The target was a DUF190 domain-containing protein.

Target sequence: MAISFFGHCALPPSEAALLLGEIRGMHPDWFSNVFRMTEAHVPSEPFGKDIARGFGIEAKSGFSLHVIDKSRLDEAMQALDELYRLFGIDKLVITREMDSIHPPPAD

Starting minibinder sequence: SNMTVREQLEEFLRVLEENEGDDEELAYRLKDMLEDIQDDALDEPERTILFVESLVMAIYIVFAKGVPYIEAFAYFRRETRRFLASN

Computed backbone of the complex, before any changes:
Amino acid sequence: MAISFFGHCALPPSEAALLLGEIRGMHPDWFSNVFRMTEAHVPSEPFGKDIARGFGIEAKSGFSLHVIDKSRLDEAMQALDELYRLFGIDKLVITREMDSIHPPPAD
Amino acid sequence: SNMTVREQLEEFLRVLEENEGDDEELAYRLKDMLEDIQDDALDEPERTILFVESLVMAIYIVFAKGVPYIEAFAYFRRETRRFLASN
Repeated sequence: MAISFFGHCALPPSEAALLLGEIRGMHPDWFSNVFRMTEAHVPSEPFGKDIARGFGIEAKSGFSLHVIDKSRLDEAMQALDELYRLFGIDKLVITREMDSIHPPPAD
Repeated sequence: SNMTVREQLEEFLRVLEENEGDDEELAYRLKDMLEDIQDDALDEPERTILFVESLVMAIYIVFAKGVPYIEAFAYFRRETRRFLASN
């Protein structure tokens, strides 16, 4: 069973897509061998905005990230931290499954 | 998994259609099935990925908001039938 994370983003899909493209370009090995990440999309309906609102963000886009190589889980955690840095913590909430917020980096 | 994503959605629908119950045990079983399907759907076209994500989000809302299981399962049956018929 893969470990799944969901990005709930306060940016529209076109802006989110640029940032996702940046991290793919910086770390191509991550996104081919460690995990899979979807493209940015409108929030999954009917419930995606409601879920995001429950975690404190008004989502305009979403994406998913699925860890496929659990032996490289620390690189997956680095990717989540980098996503928070690229988007800004006011523009992104990442959840573990749909159960809890994956916390942004302290620094 | 040995099953294609389409075959897994067909099994998901079969479980829904053969179990007329509306209990929490069935809901957890469906949630586990959907999470497995979502993992396998990563290589599918975006429409399939988003459809499966919508079902995963719906089952989580059922648990978080207390939507009656009978209404939720009817939604899952209807939407899964529609998706399989059109894809």

All structures and binding outcomes described here were computed predictions, not measurements.

## Trial 1: Ala58 to Val, Tyr75 to Met

Changing the binder's Ala58 to Val and Tyr75 to Met was predicted to be neutral for binding. The pair added bulk to helix 3 and took an aromatic ring from helix 4. Neither the starting design nor the variant could be placed reliably on the target, so there were no contacts to compare. The starting sequence remained the working design.

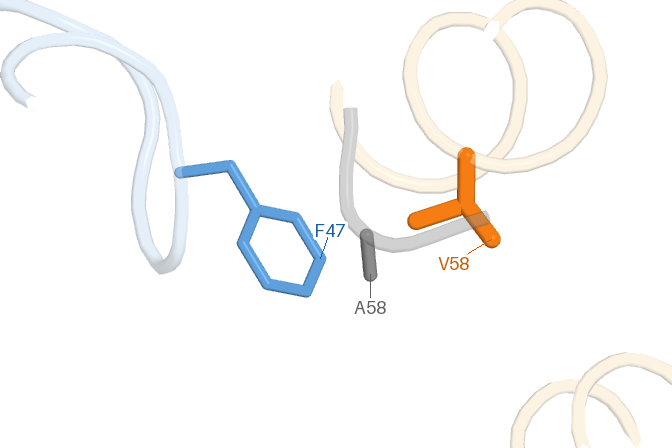
Ala58 to Val with the target's Phe47, showing the old side chain in gray, the new one in orange and the target in blue. Only one of the repeated predictions is pictured each time, with dashes for its possible hydrogen bonds; a bond that most other predictions lack is treated as absent in the text.

## Trial 2: Glu46 to Lys, Ser54 to Phe

Together, Glu46 to Lys and Ser54 to Phe destabilized the modeled complex. Both lay in binder helix 3, where one reversed a charge and the other replaced a small polar group with a large ring. The binding mode was uncertain before and after, which left the cause unknown. Neither substitution was kept.

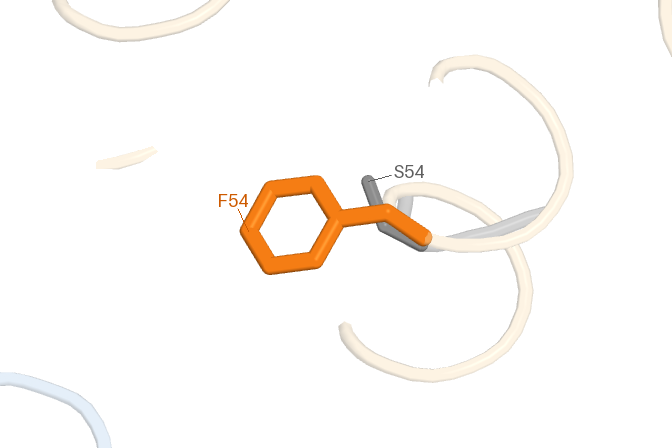
Ser54 to Phe, with the earlier binder superimposed on the new pose and no target residue near enough to show.

## Trial 3: Pro45 to Glu

The Pro45 to Glu variant was predicted to bind less tightly than the working design. Proline restricts the backbone, so its removal may have loosened this binder loop, but there was no dependable pose against which to check that idea. Pro45 stayed.

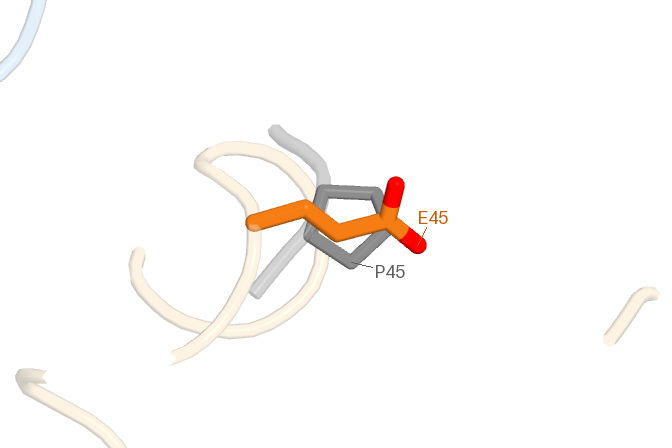
Pro45 to Glu, with no target residue within drawing range.

## Trial 4: Glu46 to Asp

Glu46 to Asp was computed to be unfavorable for binding. It kept the negative charge in binder helix 3 while shortening the side chain by one carbon. The binder still had no well-defined position on the target, so contacts could not explain the result, and the substitution was set aside.

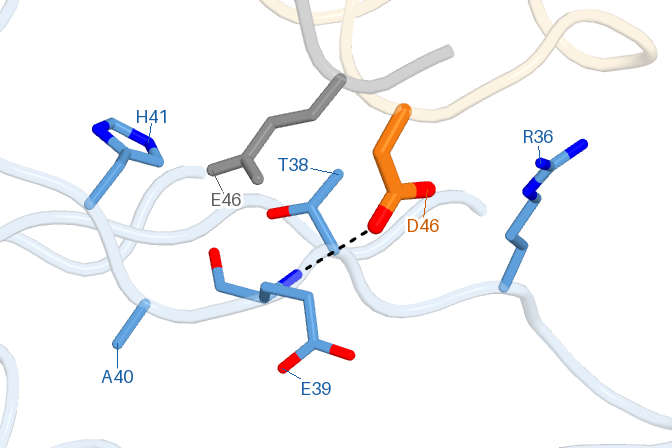
Glu46 to Asp with target residues Arg36, Thr38, Glu39, Ala40 and His41.

## Trial 5: Met57 to Asp, Tyr60 to Glu

Met57 to Asp combined with Tyr60 to Glu left the predicted stability of the complex about unchanged. Two largely hydrophobic side chains in binder helix 3 became acids, and neither acid made a consistent contact with the target. The working design had no established interface for comparison, and it was retained.

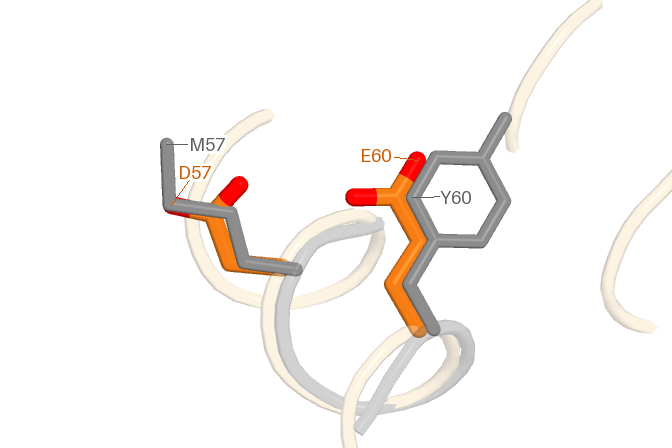
Met57 to Asp and Tyr60 to Glu, with the earlier binder overlaid on the new pose and no target residue close enough to draw.

## Trial 6: Glu53 to Ile, Ile61 to Leu

The variant with Glu53 to Ile and Ile61 to Leu was expected to bind less tightly than the working design. Binder helix 3 lost an acid at one position and changed its side-chain branching at the other. Without a trustworthy pose or separate tests, the loss could not be traced to either substitution, and both were dropped.

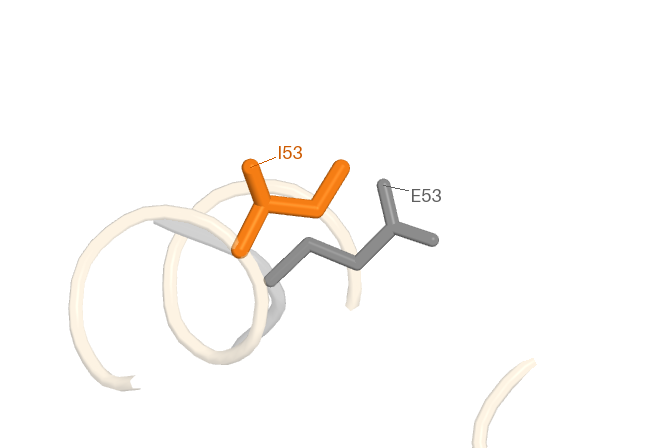
Glu53 to Ile, with the earlier binder aligned to the new pose and no target residue near enough to appear.

## Trial 7: Leu50 to Ile

Leu50 to Ile was predicted to be favorable for binding. The binder had lacked a reliable placement with leucine, but now took up a defined one in which Ile50, in helix 3, rested against the target's His41. Isoleucine has the same size as leucine but branches closer to the backbone, so the gain plausibly came from a better fit of shape. The variant became the working design.

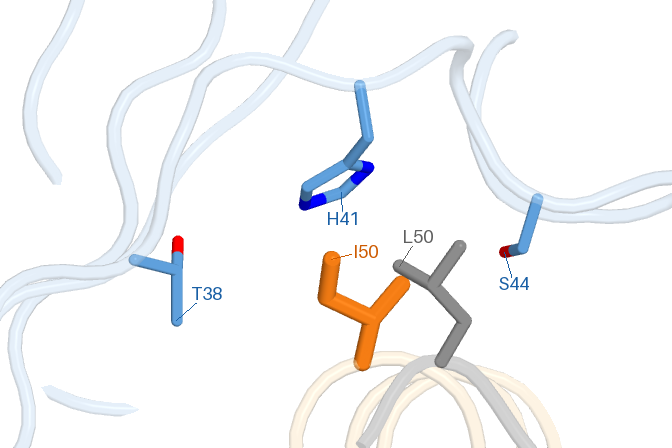
Leu50 to Ile with target residues Thr38, His41 and Ser44.

## Trial 8: Glu46 to Asp

Glu46 to Asp, now made alongside Ile50, greatly stabilized the modeled complex. The binder's Glu46 had lain against the target's Thr38 and Glu39, forming a hydrogen bond to the Glu39 backbone despite sitting near that residue's negative charge. Asp46 preserved this arrangement and added a salt bridge to the target's Arg36. Elsewhere, the binder's Tyr75 lost a hydrogen bond to the backbone of target Glu45 and its contact with target Pro46.

The shorter acid probably held its carboxylate where it could serve both the arginine and the loop backbone. The same substitution had been unfavorable in trial 4, which suggested that its value depended on the pose that appeared with Ile50. Asp46 was carried forward.

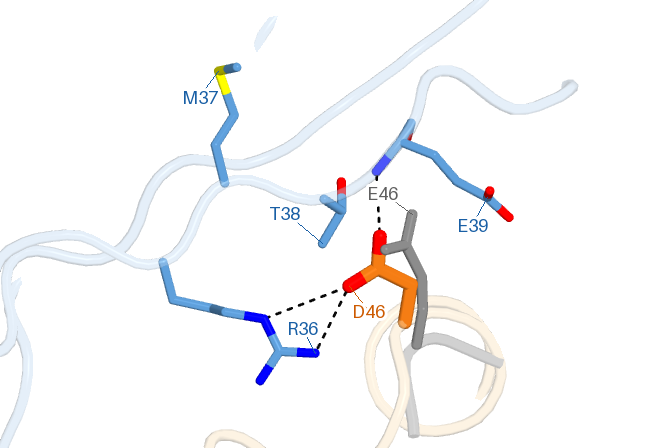
Glu46 to Asp with target residues Arg36, Met37, Thr38 and Glu39.

## Trial 9: Asp46 to Val

The Asp46 to Val variant was predicted to bind far less tightly than the working design. The salt bridge to target Arg36, the hydrogen bond to the Glu39 backbone and the packing against Thr38 and Glu39 all disappeared, and the valine only grazed the target's His41.

The binder also shifted. Its Leu42 and Glu44 lost their backbone hydrogen bonds to Arg36, and Leu42 took over from Ile49 in packing against that arginine. Binder Glu53 gained a hydrogen bond to His41, while binder Glu35 came near the like charge of target Glu97. Asp46 thus seemed to anchor the pose through polar contacts that valine could not make, and it was retained.

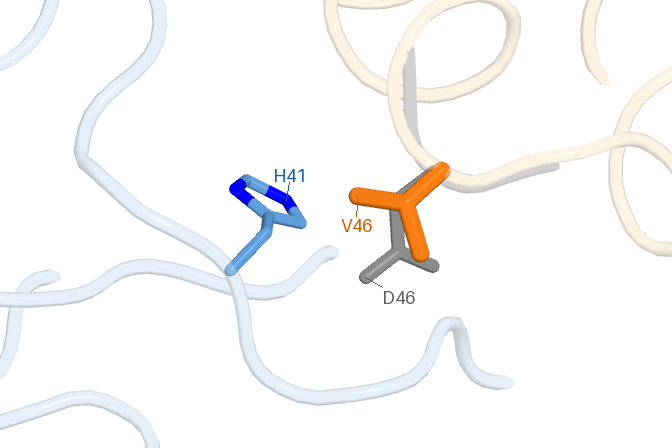
Asp46 to Val with the target's His41, the earlier binder being superimposed on the new pose.

## Trial 10: Leu42 to Val

Leu42 to Val, in binder helix 2, was computed to be unfavorable for binding. Both residues made a backbone hydrogen bond to the target's Arg36 and touched its His66. In the variant, binder Ile49 also reached His66, and Tyr75 regained its hydrogen bond to the backbone of target Glu45. These contacts did not account for the loss, although valine's shorter reach or weaker preference for helices may have contributed. Leu42 stayed.

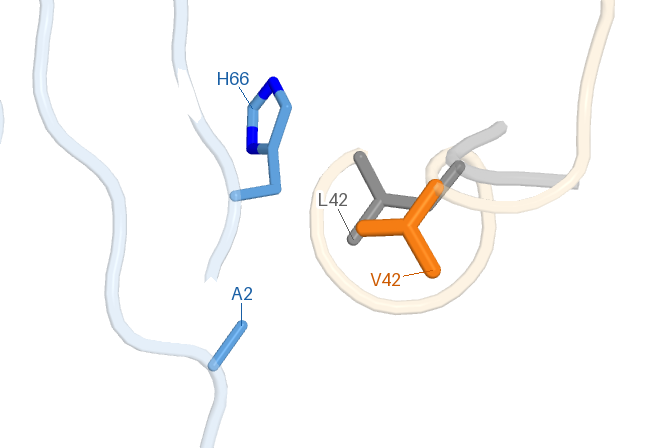
Leu42 to Val with target residues Ala2 and His66.

## Trial 11: Gln38 to Arg, Ile61 to Ser

Gln38 to Arg and Ile61 to Ser together strongly stabilized the predicted complex. In binder helix 2, Gln38 had only brushed the target's Phe6, whereas Arg38 formed a salt bridge with its Glu97. In helix 3, Ile61 had contacted target Phe47 and Ile51, and the smaller Ser61 kept only Phe47. The binder's loop residue Val67 now met Phe47 as well.

The long, positive arginine was a natural partner for the acid, and serine may have made room for the binder to settle around the Phe47 ring. Neither substitution was tried alone, so the credit could not be divided. Both entered the working design.

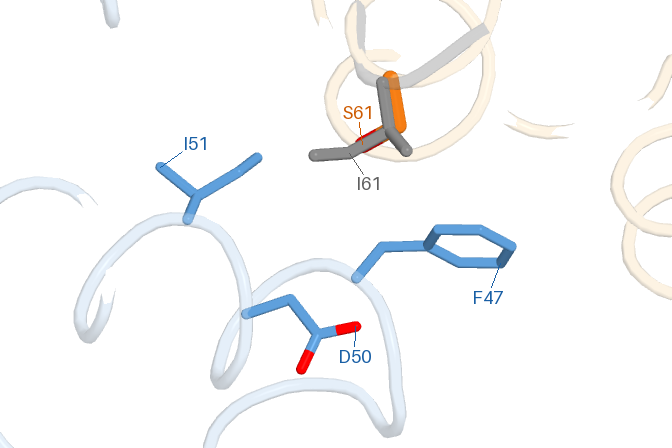
Ile61 to Ser with target residues Phe47, Asp50 and Ile51.

## Trial 12: Val67 to Tyr

The Val67 to Tyr variant was expected to bind about as tightly as the working design. The larger side chain in this binder loop maintained the contact with target Phe47 and extended it to Pro46. The extra surface brought no evident benefit, and Val67 was kept.

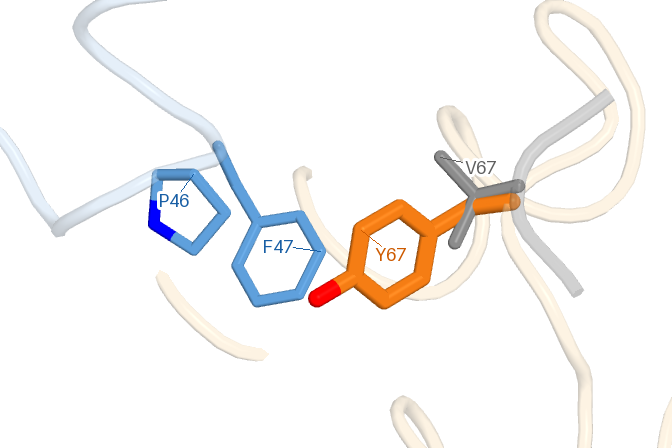
Val67 to Tyr with target residues Pro46 and Phe47.

## Trial 13: Glu71 to Arg

Glu71 to Arg, in binder helix 4, was predicted to be neutral for binding. The glutamate had made only glancing contact with the target's Pro46 and Phe47, and the arginine found no lasting partner. Charge probably mattered little at this fringe of the interface. The working design kept Glu71.

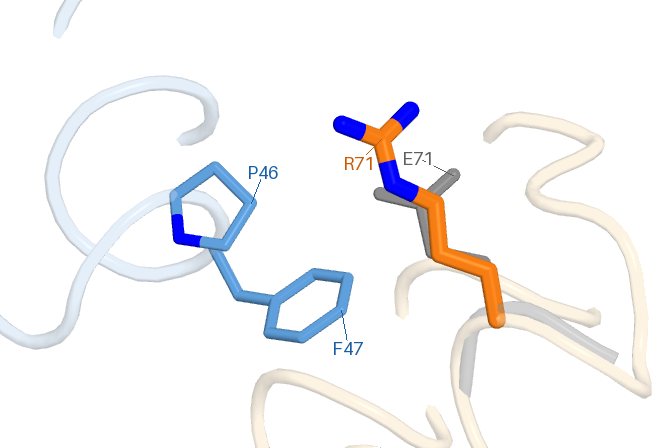
Glu71 to Arg with target residues Pro46 and Phe47.

## Trial 14: Glu44 to Asp

Glu44 to Asp left the modeled complex about as stable as before. This binder loop residue formed a backbone hydrogen bond to the target's Arg36 with either acid in place, which likely explained why side-chain length made little difference. The substitution was not adopted.

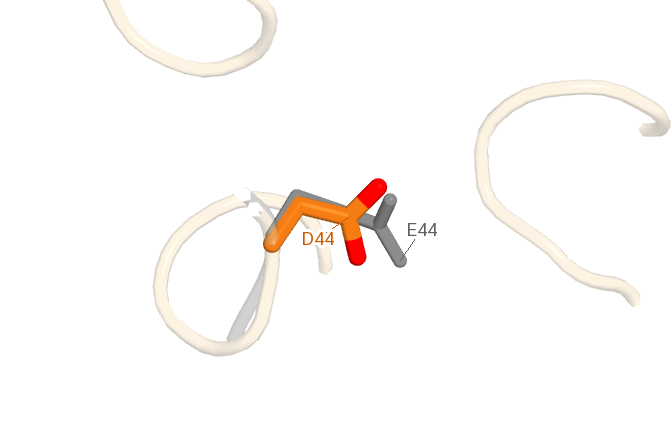
Glu44 to Asp, with no target residue close enough to be shown.

## Trial 15: Tyr60 to His

The Tyr60 to His variant was predicted to bind about as tightly as the working design. In binder helix 3, Tyr60 had leaned on the target's Ile51 and Met98 and made a hydrogen bond to the Met98 backbone. Histidine retained both packing contacts but lost that bond, suggesting that a ring was sufficient here. Tyr60 remained.

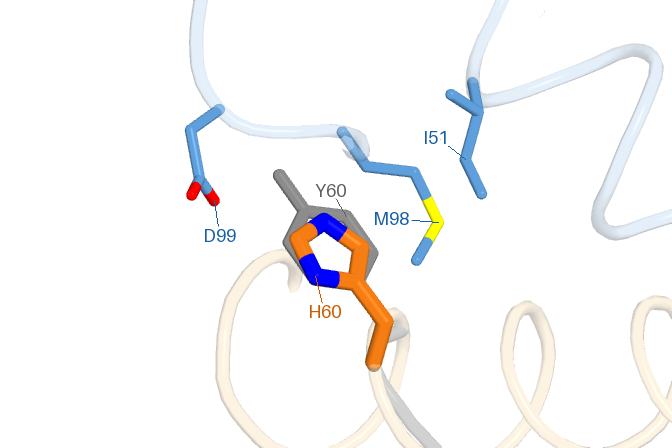
Tyr60 to His with target residues Ile51, Met98 and Asp99.

## Trial 16: Glu44 to Ala

Glu44 to Ala was computed to be neutral for binding. The binder loop's backbone hydrogen bond to target Arg36 survived removal of the acidic group. Taken with trial 14, this pointed to a position that acted through its main chain. The working design was left as it was.

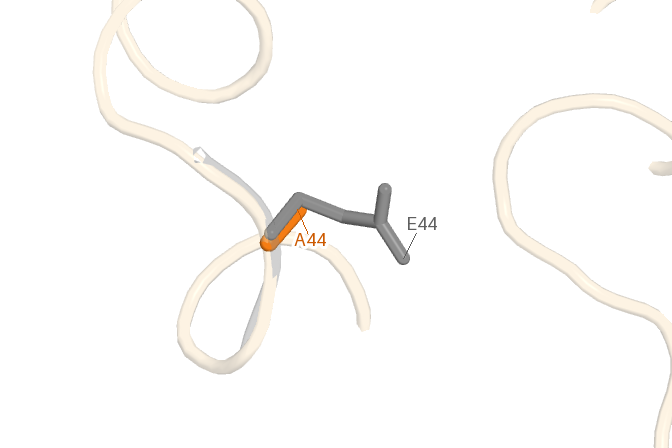
Glu44 to Ala, with no target residue near enough to include.

## The final design

The best design came from trial 11 and carried Gln38 to Arg, Glu46 to Asp, Leu50 to Ile and Ile61 to Ser. It was predicted to bind far better than the starting design, with a confidently modeled interface.

Final sequence: SNMTVREQLEEFLRVLEENEGDDEELAYRLKDMLEDIRDDALDEPDRTIIFVESLVMAIYSVFAKGVPYIEAFAYFRRETRRFLASN

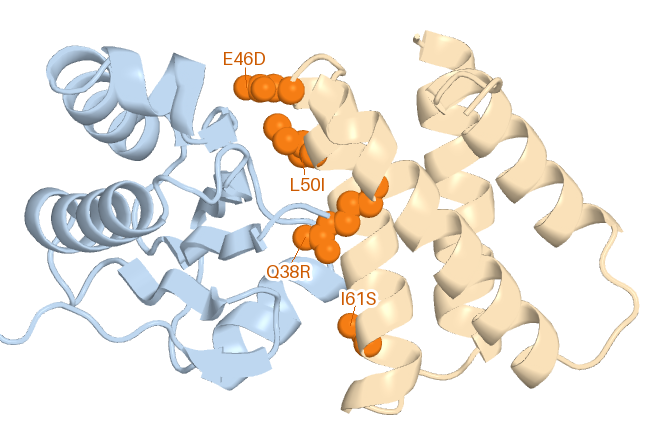
The whole final complex, with the target in pale blue, the binder in pale orange and the side chains that differ from the start as orange spheres.

## What the predictions favored

The predictions favored a short acid at binder position 46, bridging to target Arg36 and bonding to the Glu39 backbone, provided that Ile50 was in place against His41. Binder Ile49 and backbone hydrogen bonds from positions 42 and 44 also held Arg36. Leucine was preferred to valine at 42, whereas Glu, Asp and Ala served about equally at 44. Binder Glu53 lay against target Phe6 and made hydrogen bonds to Ser64 and His66, though it was never varied alone.

The target's hydrophobic Phe6, Phe47, Ile51 and Met98 were covered largely by binder Met57, Ala58, Tyr60, Ser61, Val67 and Tyr75. A small serine at 61 was favored in combination with an arginine at 38 that reached target Glu97. Histidine at 60, more bulk at 67 and a charge reversal at 71 were tolerated without gain. The change the predictions argued against most strongly was replacing Asp46 with the nonpolar valine, which cost the polar contacts around Arg36 and moved the binder.